Designing a nanobody against an eL8/eL30/eS12/Gadd45 domain

An exposed strand flanked by helices poses a mixed chemical problem. Its backbone offers hydrogen bonds and its nonpolar side chains offer a surface to cover, but the surrounding glutamates and lysine are costly to strip of water. Such was the site on this target, a ribosomal protein eL8/eL30/eS12/Gadd45 domain-containing protein from Eubacteriales. Binding was never measured; all structures and outcomes here are computed predictions.

Target sequence: MTKWRRNCWLMNDRLLSLLGLARRAGRLSLGNDPVLSSMEEGKVKLVLVCPDLSQRTLKGIESRAEAFGVPLVTIEQTMDQVSMSLGKRCGVLALNDEGFARKALTLTKTNGEDLII

Starting nanobody, numbered sequentially rather than by an antibody scheme: DVQLVESGGGLVQPGGSLRLSCAASGFTFDDYAMGWFRQAPGKEREFIGAINSSGDRTYYAVSEKGRFTISRDNSKNTLYLQMNSLRPEDTAVYYCAALDPYIIFGRGPEFYDYWGQGTLVTVSS

This is the structural model for those sequences.
Amino acid sequence: MTKWRRNCWLMNDRLLSLLGLARRAGRLSLGNDPVLSSMEEGKVKLVLVCPDLSQRTLKGIESRAEAFGVPLVTIEQTMDQVSMSLGKRCGVLALNDEGFARKALTLTKTNGEDLII
Amino acid sequence: DVQLVESGGGLVQPGGSLRLSCAASGFTFDDYAMGWFRQAPGKEREFIGAINSSGDRTYYAVSEKGRFTISRDNSKNTLYLQMNSLRPEDTAVYYCAALDPYIIFGRGPEFYDYWGQGTLVTVSS
Repeated sequence: MTKWRRNCWLMNDRLLSLLGLARRAGRLSLGNDPVLSSMEEGKVKLVLVCPDLSQRTLKGIESRAEAFGVPLVTIEQTMDQVSMSLGKRCGVLALNDEGFARKALTLTKTNGEDLII
Repeated sequence: DVQLVESGGGLVQPGGSLRLSCAASGFTFDDYAMGWFRQAPGKEREFIGAINSSGDRTYYAVSEKGRFTISRDNSKNTLYLQMNSLRPEDTAVYYCAALDPYIIFGRGPEFYDYWGQGTLVTVSS
């Protein structure tokens, strides 16, 4: 992927930009084990899963999110897109802040309306 | 254009059973996880349980203690709630609701985009 094309895509991806900001603020858990740990600590406000996450991992996350009463959403971005934007390849992320979680839910509910004009 | 219409409510004696139906139209039912809620007089709307879009996984509020069963028939665009061993405390208006397609799980009413008007269940001797 060329530098020009990659920067254009990243500038237009509002959810990945929000997750990057949340990570820099210390409010994002990345990966299955850190997300599960954060849920057990009662920190998680929203769990996000990539569409290419394996069904086995998804079922495990669903079961734990249900047990702790934590909302769970699927996002449009693949694990590769998360890797390119956040620097870690993972299919499960958690937002540990109410404000970030509300914004992420809004971006997910609009189904990328703000990404395609 | 989206409609969710609950039916099957009524008066039932304690210990009895009811089966509620929720007929869906105006959207692609198979794409939506669905939930049941209830609201007793003077109380907040309470999550009962949810079922994923394919119908192979169900989630229940802890308080239901195995008395209620959620199912769906995607060929009929219909959601069901089977209620057994009914108690006076189950008296409420029962609502079906459609979960936003990108939300896999959420207990709060804020995660549900479409709502029925409700059906009254009264449990009284």

The nanobody initially laid CDR3 along the strand, pairing the backbone of its Tyr102 with target Thr74, and those of its Ile104 and Phe105 with target Leu72. Binder Phe111 covered target Pro71 and Leu105, while binder Arg57 and Asp113 formed salt bridges with target Glu62 and Lys109, respectively. Each step changed the current lead, meaning the best nanobody so far.

The first step changed Ser54 to Asp in CDR2, and Tyr102 to Arg, Ile103 to Val and Phe105 to Tyr in CDR3. The model estimated that this boosted binding, and the variant became the current lead. Arg102 turned a hydrogen bond with target Glu76 into a salt bridge and bonded to the backbone of target Thr108. Val103 stayed against target Val73, and Tyr105 against target Ala65, Glu66, Gly69 and Val70. Position 54 made no lasting contact either way, and binder Arg107 lost its bond to the backbone of target Glu66. No single change could be credited.

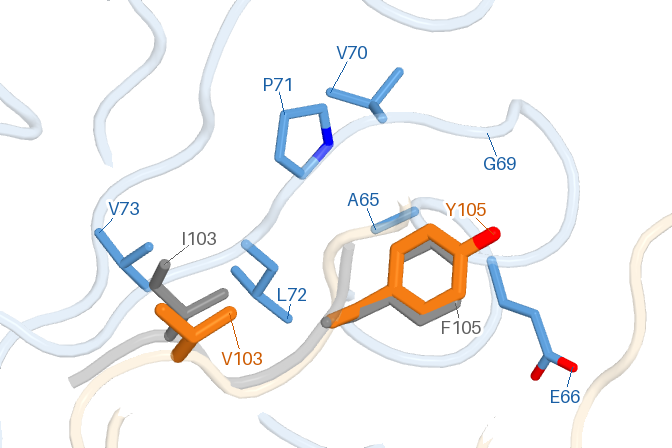
Phe105 to Tyr and Ile103 to Val near target Ala65, Glu66 and Val73, with old side chains gray, new ones orange and target residues blue. Only one of the repeated predictions is pictured each time, with dashes for its possible hydrogen bonds; only those that persist from model to model count as bonds in the text.

Next came Ile104 to Thr. The takeaway was a steep fall in predicted binding. Isoleucine had rested against target Glu62 and Leu72, whereas the variant could not be placed reliably. Threonine is also branched, but smaller and polar, so this spot probably needed a fuller hydrocarbon side chain beside the paired backbones.

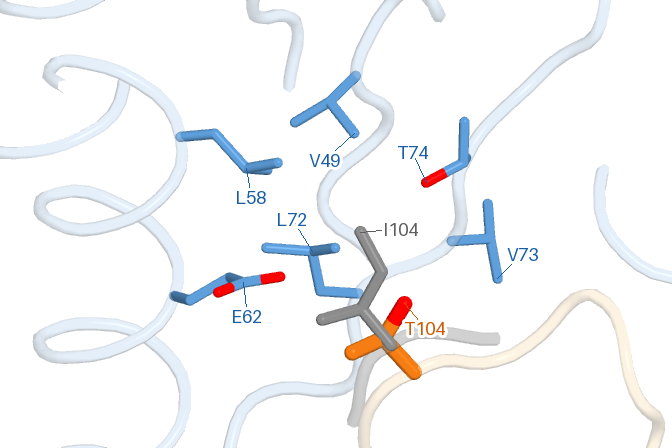
Ile104 to Thr near target Val49, Leu58, Glu62 and Leu72.

With Asp100 to Asn in CDR3, affinity was estimated to be far higher than that of the current lead, and the change was kept. Aspartate had only grazed target Lys109; asparagine settled against it, although binder Arg102 lost its bond to the backbone of target Thr108. Charge alone would have favored aspartate. Perhaps the similarly sized neutral amide was cheaper to remove from water than a carboxylate that formed no salt bridge.

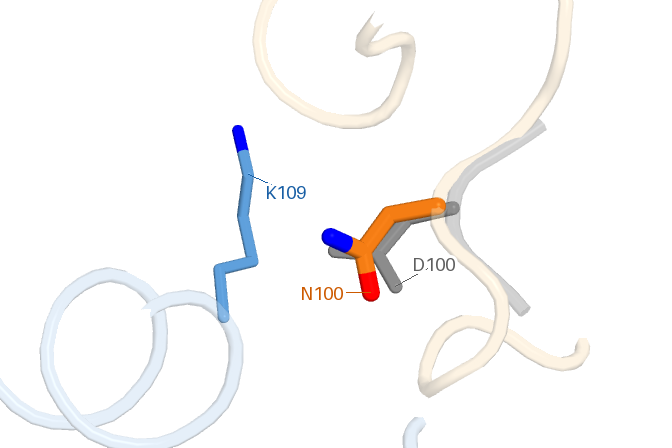
Asp100 to Asn beside target Lys109.

The following step combined Arg57 to Tyr, Arg102 to Leu, Tyr105 to Lys and Glu110 to Ala. The model estimated greatly diminished binding and found no dependable arrangement. In the lead, Arg57 paired with target Glu62 and Glu66, Arg102 with target Glu76, and Glu110 touched target Leu105 and Lys109. Losing both arginines and the ring at 105 could have hurt in several ways at once.

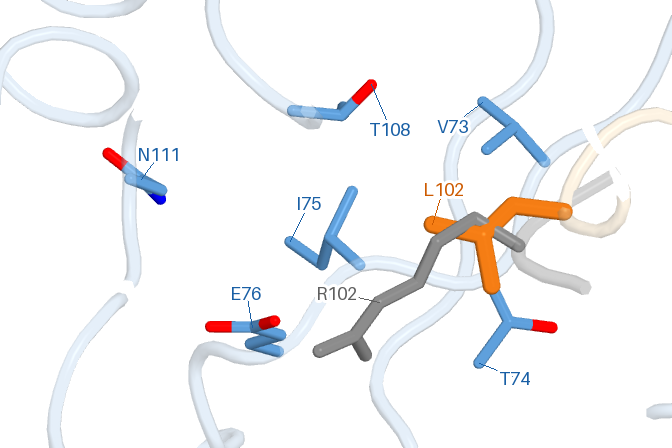
Arg102 to Leu near target Thr74, Glu76 and Thr108.

For Pro101 to Ile with Tyr105 to Asn, the prediction was that binding deteriorated badly, leaving the complex uncertain. Proline had only brushed target Thr74 but may have braced CDR3, while a small amide would cover little of the helix and loop where tyrosine lay. Either loss could have been responsible.

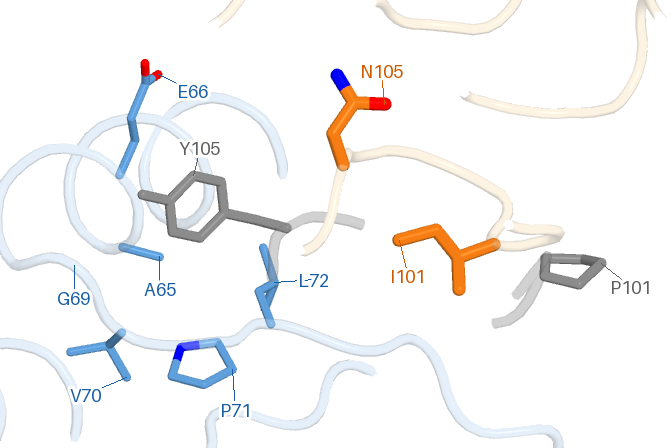
Tyr105 to Asn and Pro101 to Ile, overlaid on the earlier pose, with target Ala65, Glu66 and Val70.

The variant carrying Arg57 to Asn and Asn100 to Ser had a lower estimated affinity than the current lead. Asn57 made no lasting contact where arginine had bridged target Glu62 and Glu66, and Ser100 scarcely reached target Lys109. Both replacements were plausibly too short, and the first also gave up a complementary charge.

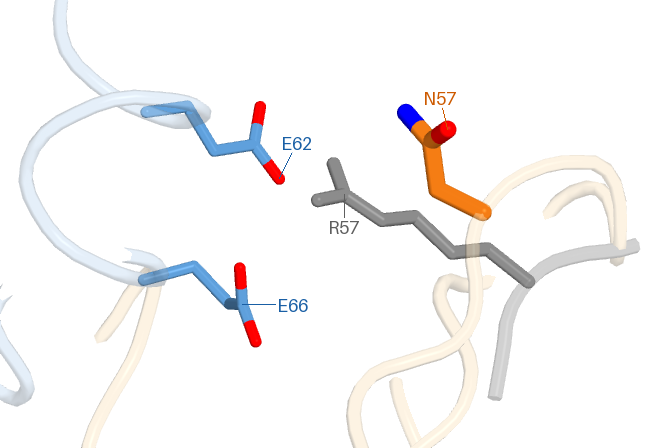
Arg57 to Asn opposite target Glu62 and Glu66.

The model estimated that Arg57 to Lys with Glu110 to Gly sharply weakened binding. No trustworthy placement emerged. Lysine kept the charge but lacked the broad guanidinium group that had spanned the target glutamates. Glycine removed the side chain lying on target Leu105 and may also have loosened CDR3, so lysine alone could not be blamed.

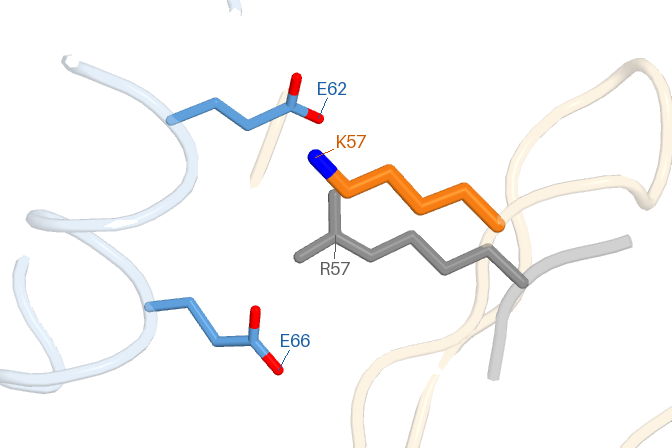
Arg57 to Lys with target Glu62 and Glu66.

Another step joined Asn100 to Ser with the reversions Arg102 to Tyr, Val103 to Ile and Tyr105 to Phe. The upshot was much poorer predicted binding. Backbone pairing survived, and binder Arg107 regained its bond to target Glu66. However, Ser100 hardly met target Lys109, position 102 lost its salt bridge to target Glu76, and binder Arg57 lost its own to target Glu66. Strand pairing alone apparently could not make up for weaker flanking contacts.

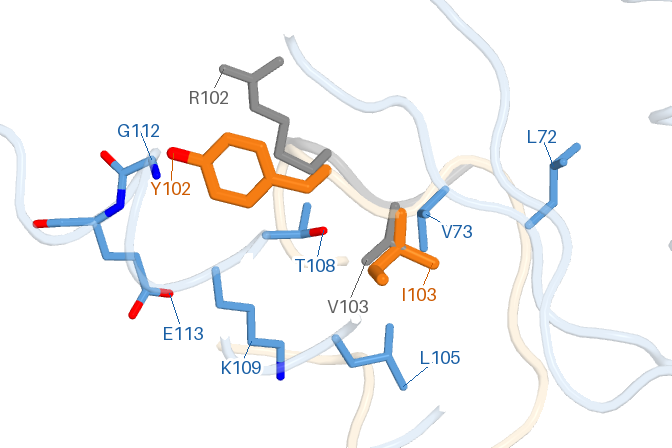
Arg102 to Tyr and Val103 to Ile near target Val73, Thr108 and Lys109.

For Arg102 to Tyr alone, estimated affinity was close to that of the current lead, which stayed in place. Tyrosine kept the backbone bond to target Thr74, replaced the salt bridge to target Glu76 with a hydrogen bond, and reached target Lys109. A positive charge thus seemed dispensable here, suggesting that the previous loss involved the other changes or their combination.

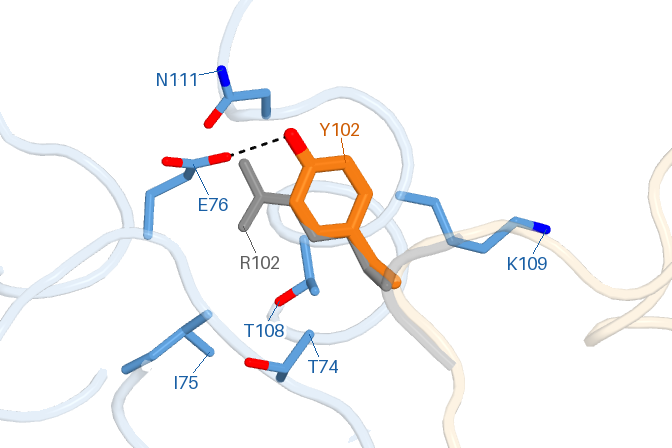
Arg102 to Tyr among target Thr74, Glu76, Thr108 and Lys109.

Changing Ile104 to Thr and Tyr105 to Ile, by the model's estimate, reduced binding severely. Both residues still bonded to the backbone of target Leu72, but Thr104 lost touch with target Thr74, and Ile105 left target Gly69 and Val70 for Glu62 and Leu72. A branched chain seemed a poor substitute for a flat ring, although Thr104 had already been damaging by itself.

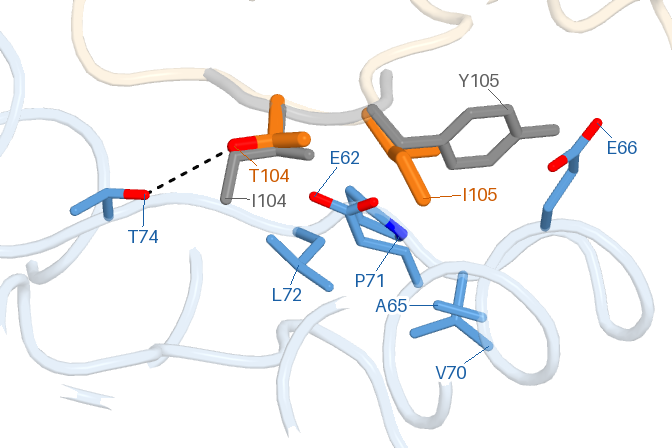
Tyr105 to Ile and Ile104 to Thr near target Glu62, Ala65, Glu66 and Leu72.

Asn100 to Tyr was then tried with Arg102 to Tyr, Val103 to Ile and Tyr105 to Phe. The computed verdict was far weaker binding, with no convincing complex. The same reversions had retained a defined interface alongside Ser100, which hinted that a bulky ring fitted poorly where asparagine had met target Lys109.

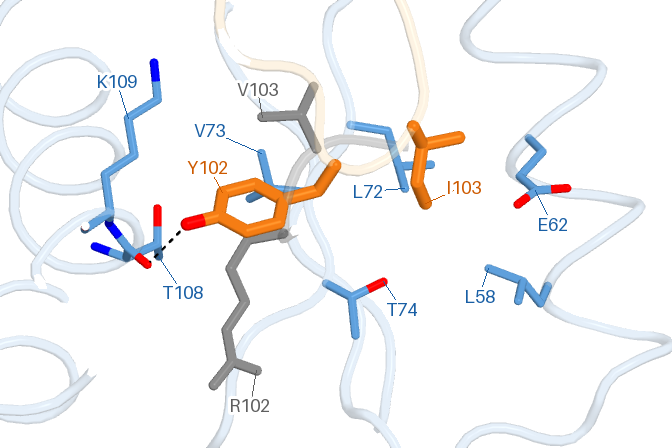
Arg102 to Tyr and Val103 to Ile with target Val73, Thr74 and Thr108.

With Ala33 to Gly in CDR1 and Tyr112 to Phe in CDR3, affinity was estimated to be higher than that of the current lead, and both were carried forward. Neither position touched the target consistently before or after, so the contacts did not explain the gain. Removing a methyl and a hydroxyl may have altered how the nanobody's own loops settled.

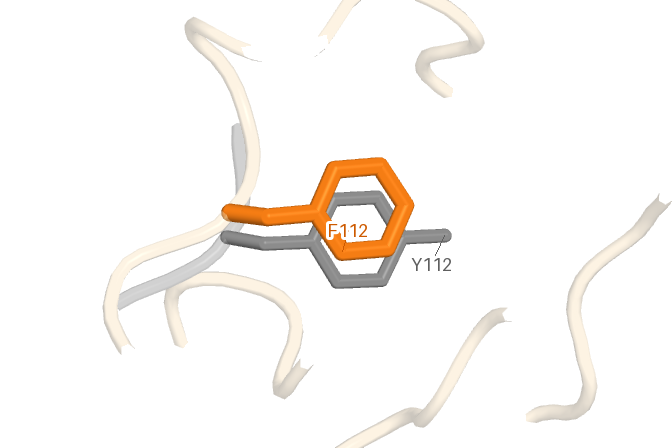
Tyr112 to Phe, with no target residue near enough to be drawn.

The model estimated that Arg57 to His with Tyr59 to Lys, both in CDR2, greatly diminished binding. Lys59 gained a salt bridge to target Glu66, which tyrosine had only skimmed. The shorter, mostly neutral His57, however, lost arginine's bridges to target Glu62 and Glu66. A neighboring charge apparently could not replace that arrangement.

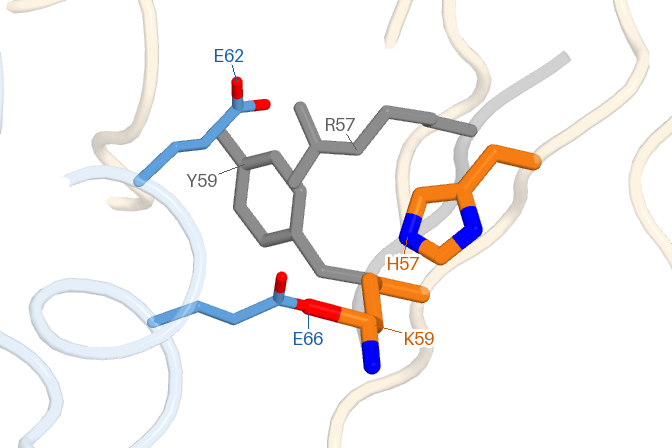
Arg57 to His and Tyr59 to Lys facing target Glu62 and Glu66.

Next were Gly33 to Ala, Arg102 to Tyr, Tyr105 to Phe and Gly106 to Ala. The takeaway was a large drop in predicted binding. Ala33 stayed off the interface, Phe105 kept the ring's contacts, and Ala106 newly touched target Pro71. Tyr102 hydrogen-bonded to target Glu76 but lost arginine's salt bridge there and its bond to target Asn111. Since Tyr102 had been tolerated earlier, I would suspect the lost glycines or the missing hydroxyl at 105, though none was isolated.

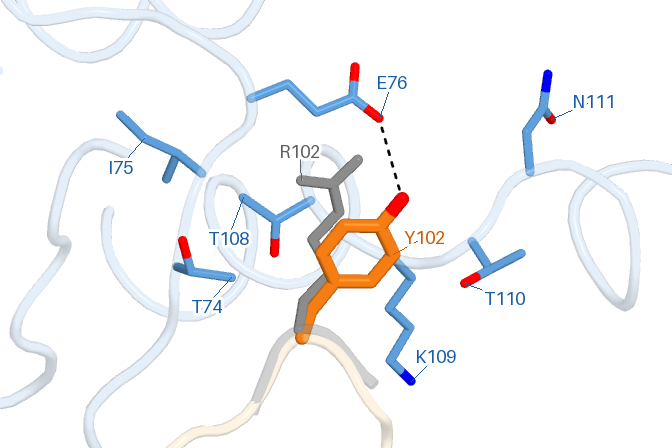
Arg102 to Tyr near target Glu76, Thr108, Lys109 and Asn111.

The variant with Asn100 to His, Tyr105 to Phe, Glu110 to Met and Phe111 to Ile had an estimated affinity far below the current lead's. Its position on the target was unresolved. Binder residues 100, 110 and 111 had together covered target Pro71, Leu105 and Lys109, and reshaping them all may have spoiled that fit.

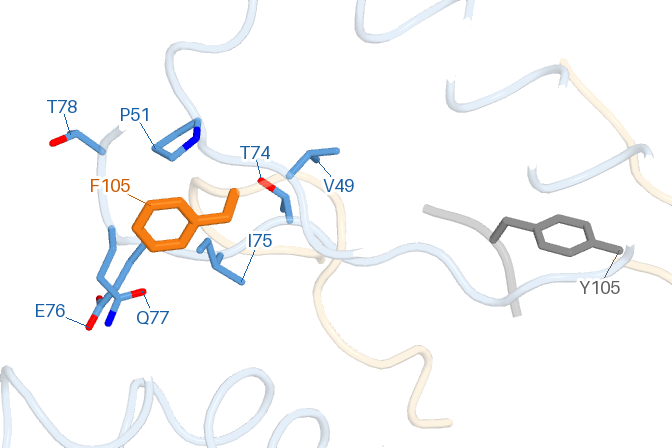
Tyr105 to Phe, overlaid on the earlier pose, with target Thr74, Ile75 and Glu76.

Asn100 to Ile with Phe111 to Ile, the model estimated, also cut binding heavily and gave no reliable geometry. The first removed the amide beside target Lys109, and the second the ring across target Pro71 and Leu105. Hydrophobicity without the matching shape was probably insufficient at one or both positions.

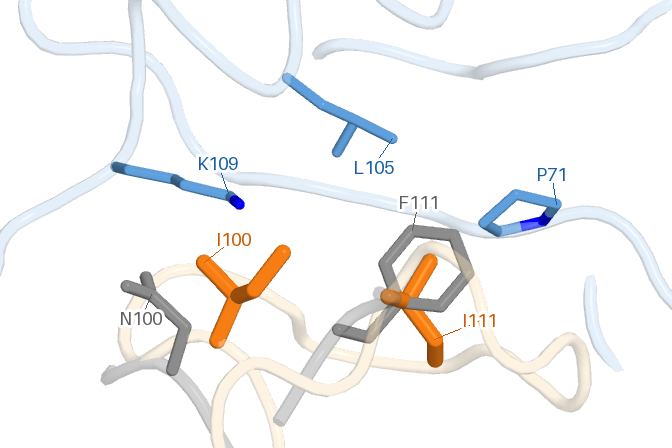
Phe111 to Ile and Asn100 to Ile near target Pro71, Leu105 and Lys109.

For Arg102 to Tyr, Val103 to Arg, Ile104 to Tyr and Glu110 to Trp, the prediction was a severe deterioration in binding. The model could not seat this variant with any certainty. A long charged chain where valine met target Val73, or a large ring where isoleucine met target Leu72, could have kept the backbones from pairing.

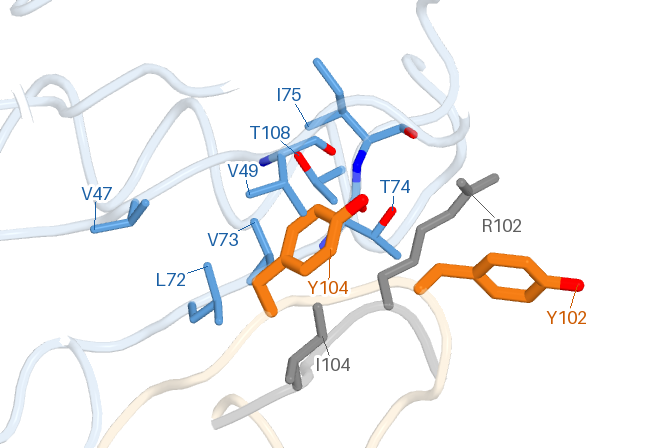
Ile104 to Tyr and Arg102 to Tyr, overlaid on the earlier pose, with target Leu72, Val73 and Thr74.

With Tyr59 to Lys and Glu110 to Trp, estimated affinity was far lower than that of the current lead. Trp110 preserved the contact with target Leu105 and the backbone hydrogen bond to target Lys109. Lys59 again paired with target Glu66, but binder Arg57 lost that partner. The positive side chains may have competed, though a cost from tryptophan's bulk could not be excluded.

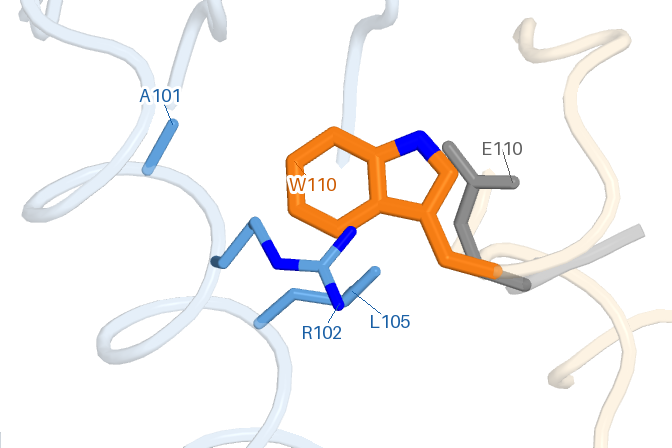
Binder Glu110 to Trp beside the target's Ala101, Arg102 and Leu105.

The best design overall carried Ala33 to Gly, Ser54 to Asp, Asp100 to Asn, Tyr102 to Arg, Ile103 to Val, Phe105 to Tyr and Tyr112 to Phe. It was predicted to bind far better than the starting nanobody, with a confidently modelled interface.

Final sequence: DVQLVESGGGLVQPGGSLRLSCAASGFTFDDYGMGWFRQAPGKEREFIGAINSDGDRTYYAVSEKGRFTISRDNSKNTLYLQMNSLRPEDTAVYYCAALNPRVIYGRGPEFFDYWGQGTLVTVSS

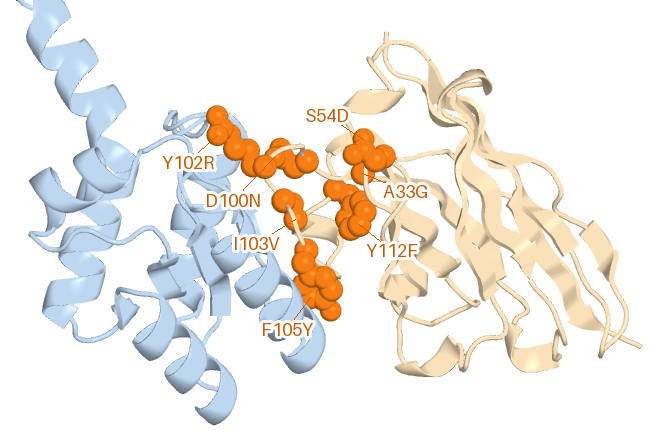
The whole final complex, with the target pale blue, the binder pale orange and side chains that differ from the start as orange spheres.

Taken together, the predictions favored a CDR3 whose backbone paired with target Leu72 and Thr74, carrying a compact nonpolar residue at 103, isoleucine at 104 and an aromatic ring at 105, tyrosine in the best design. Binder position 102 accepted arginine or tyrosine, each able to reach target Glu76, while position 100 strongly preferred neutral asparagine to aspartate. On the flanks, the favored binder kept Arg57 against target Glu62 and Glu66, Glu110 against target Leu105 and Lys109, and Phe111 over target Pro71 and Leu105. Its Gly33 and Phe112 helped as a pair from outside the interface.

The clearest thing to avoid was a small polar residue such as threonine at binder position 104. With less certainty, because those changes came in groups, the predictions also disfavored replacing Arg57, putting lysine at 59, adding bulk at 100, and giving up the rings at 105 or 111.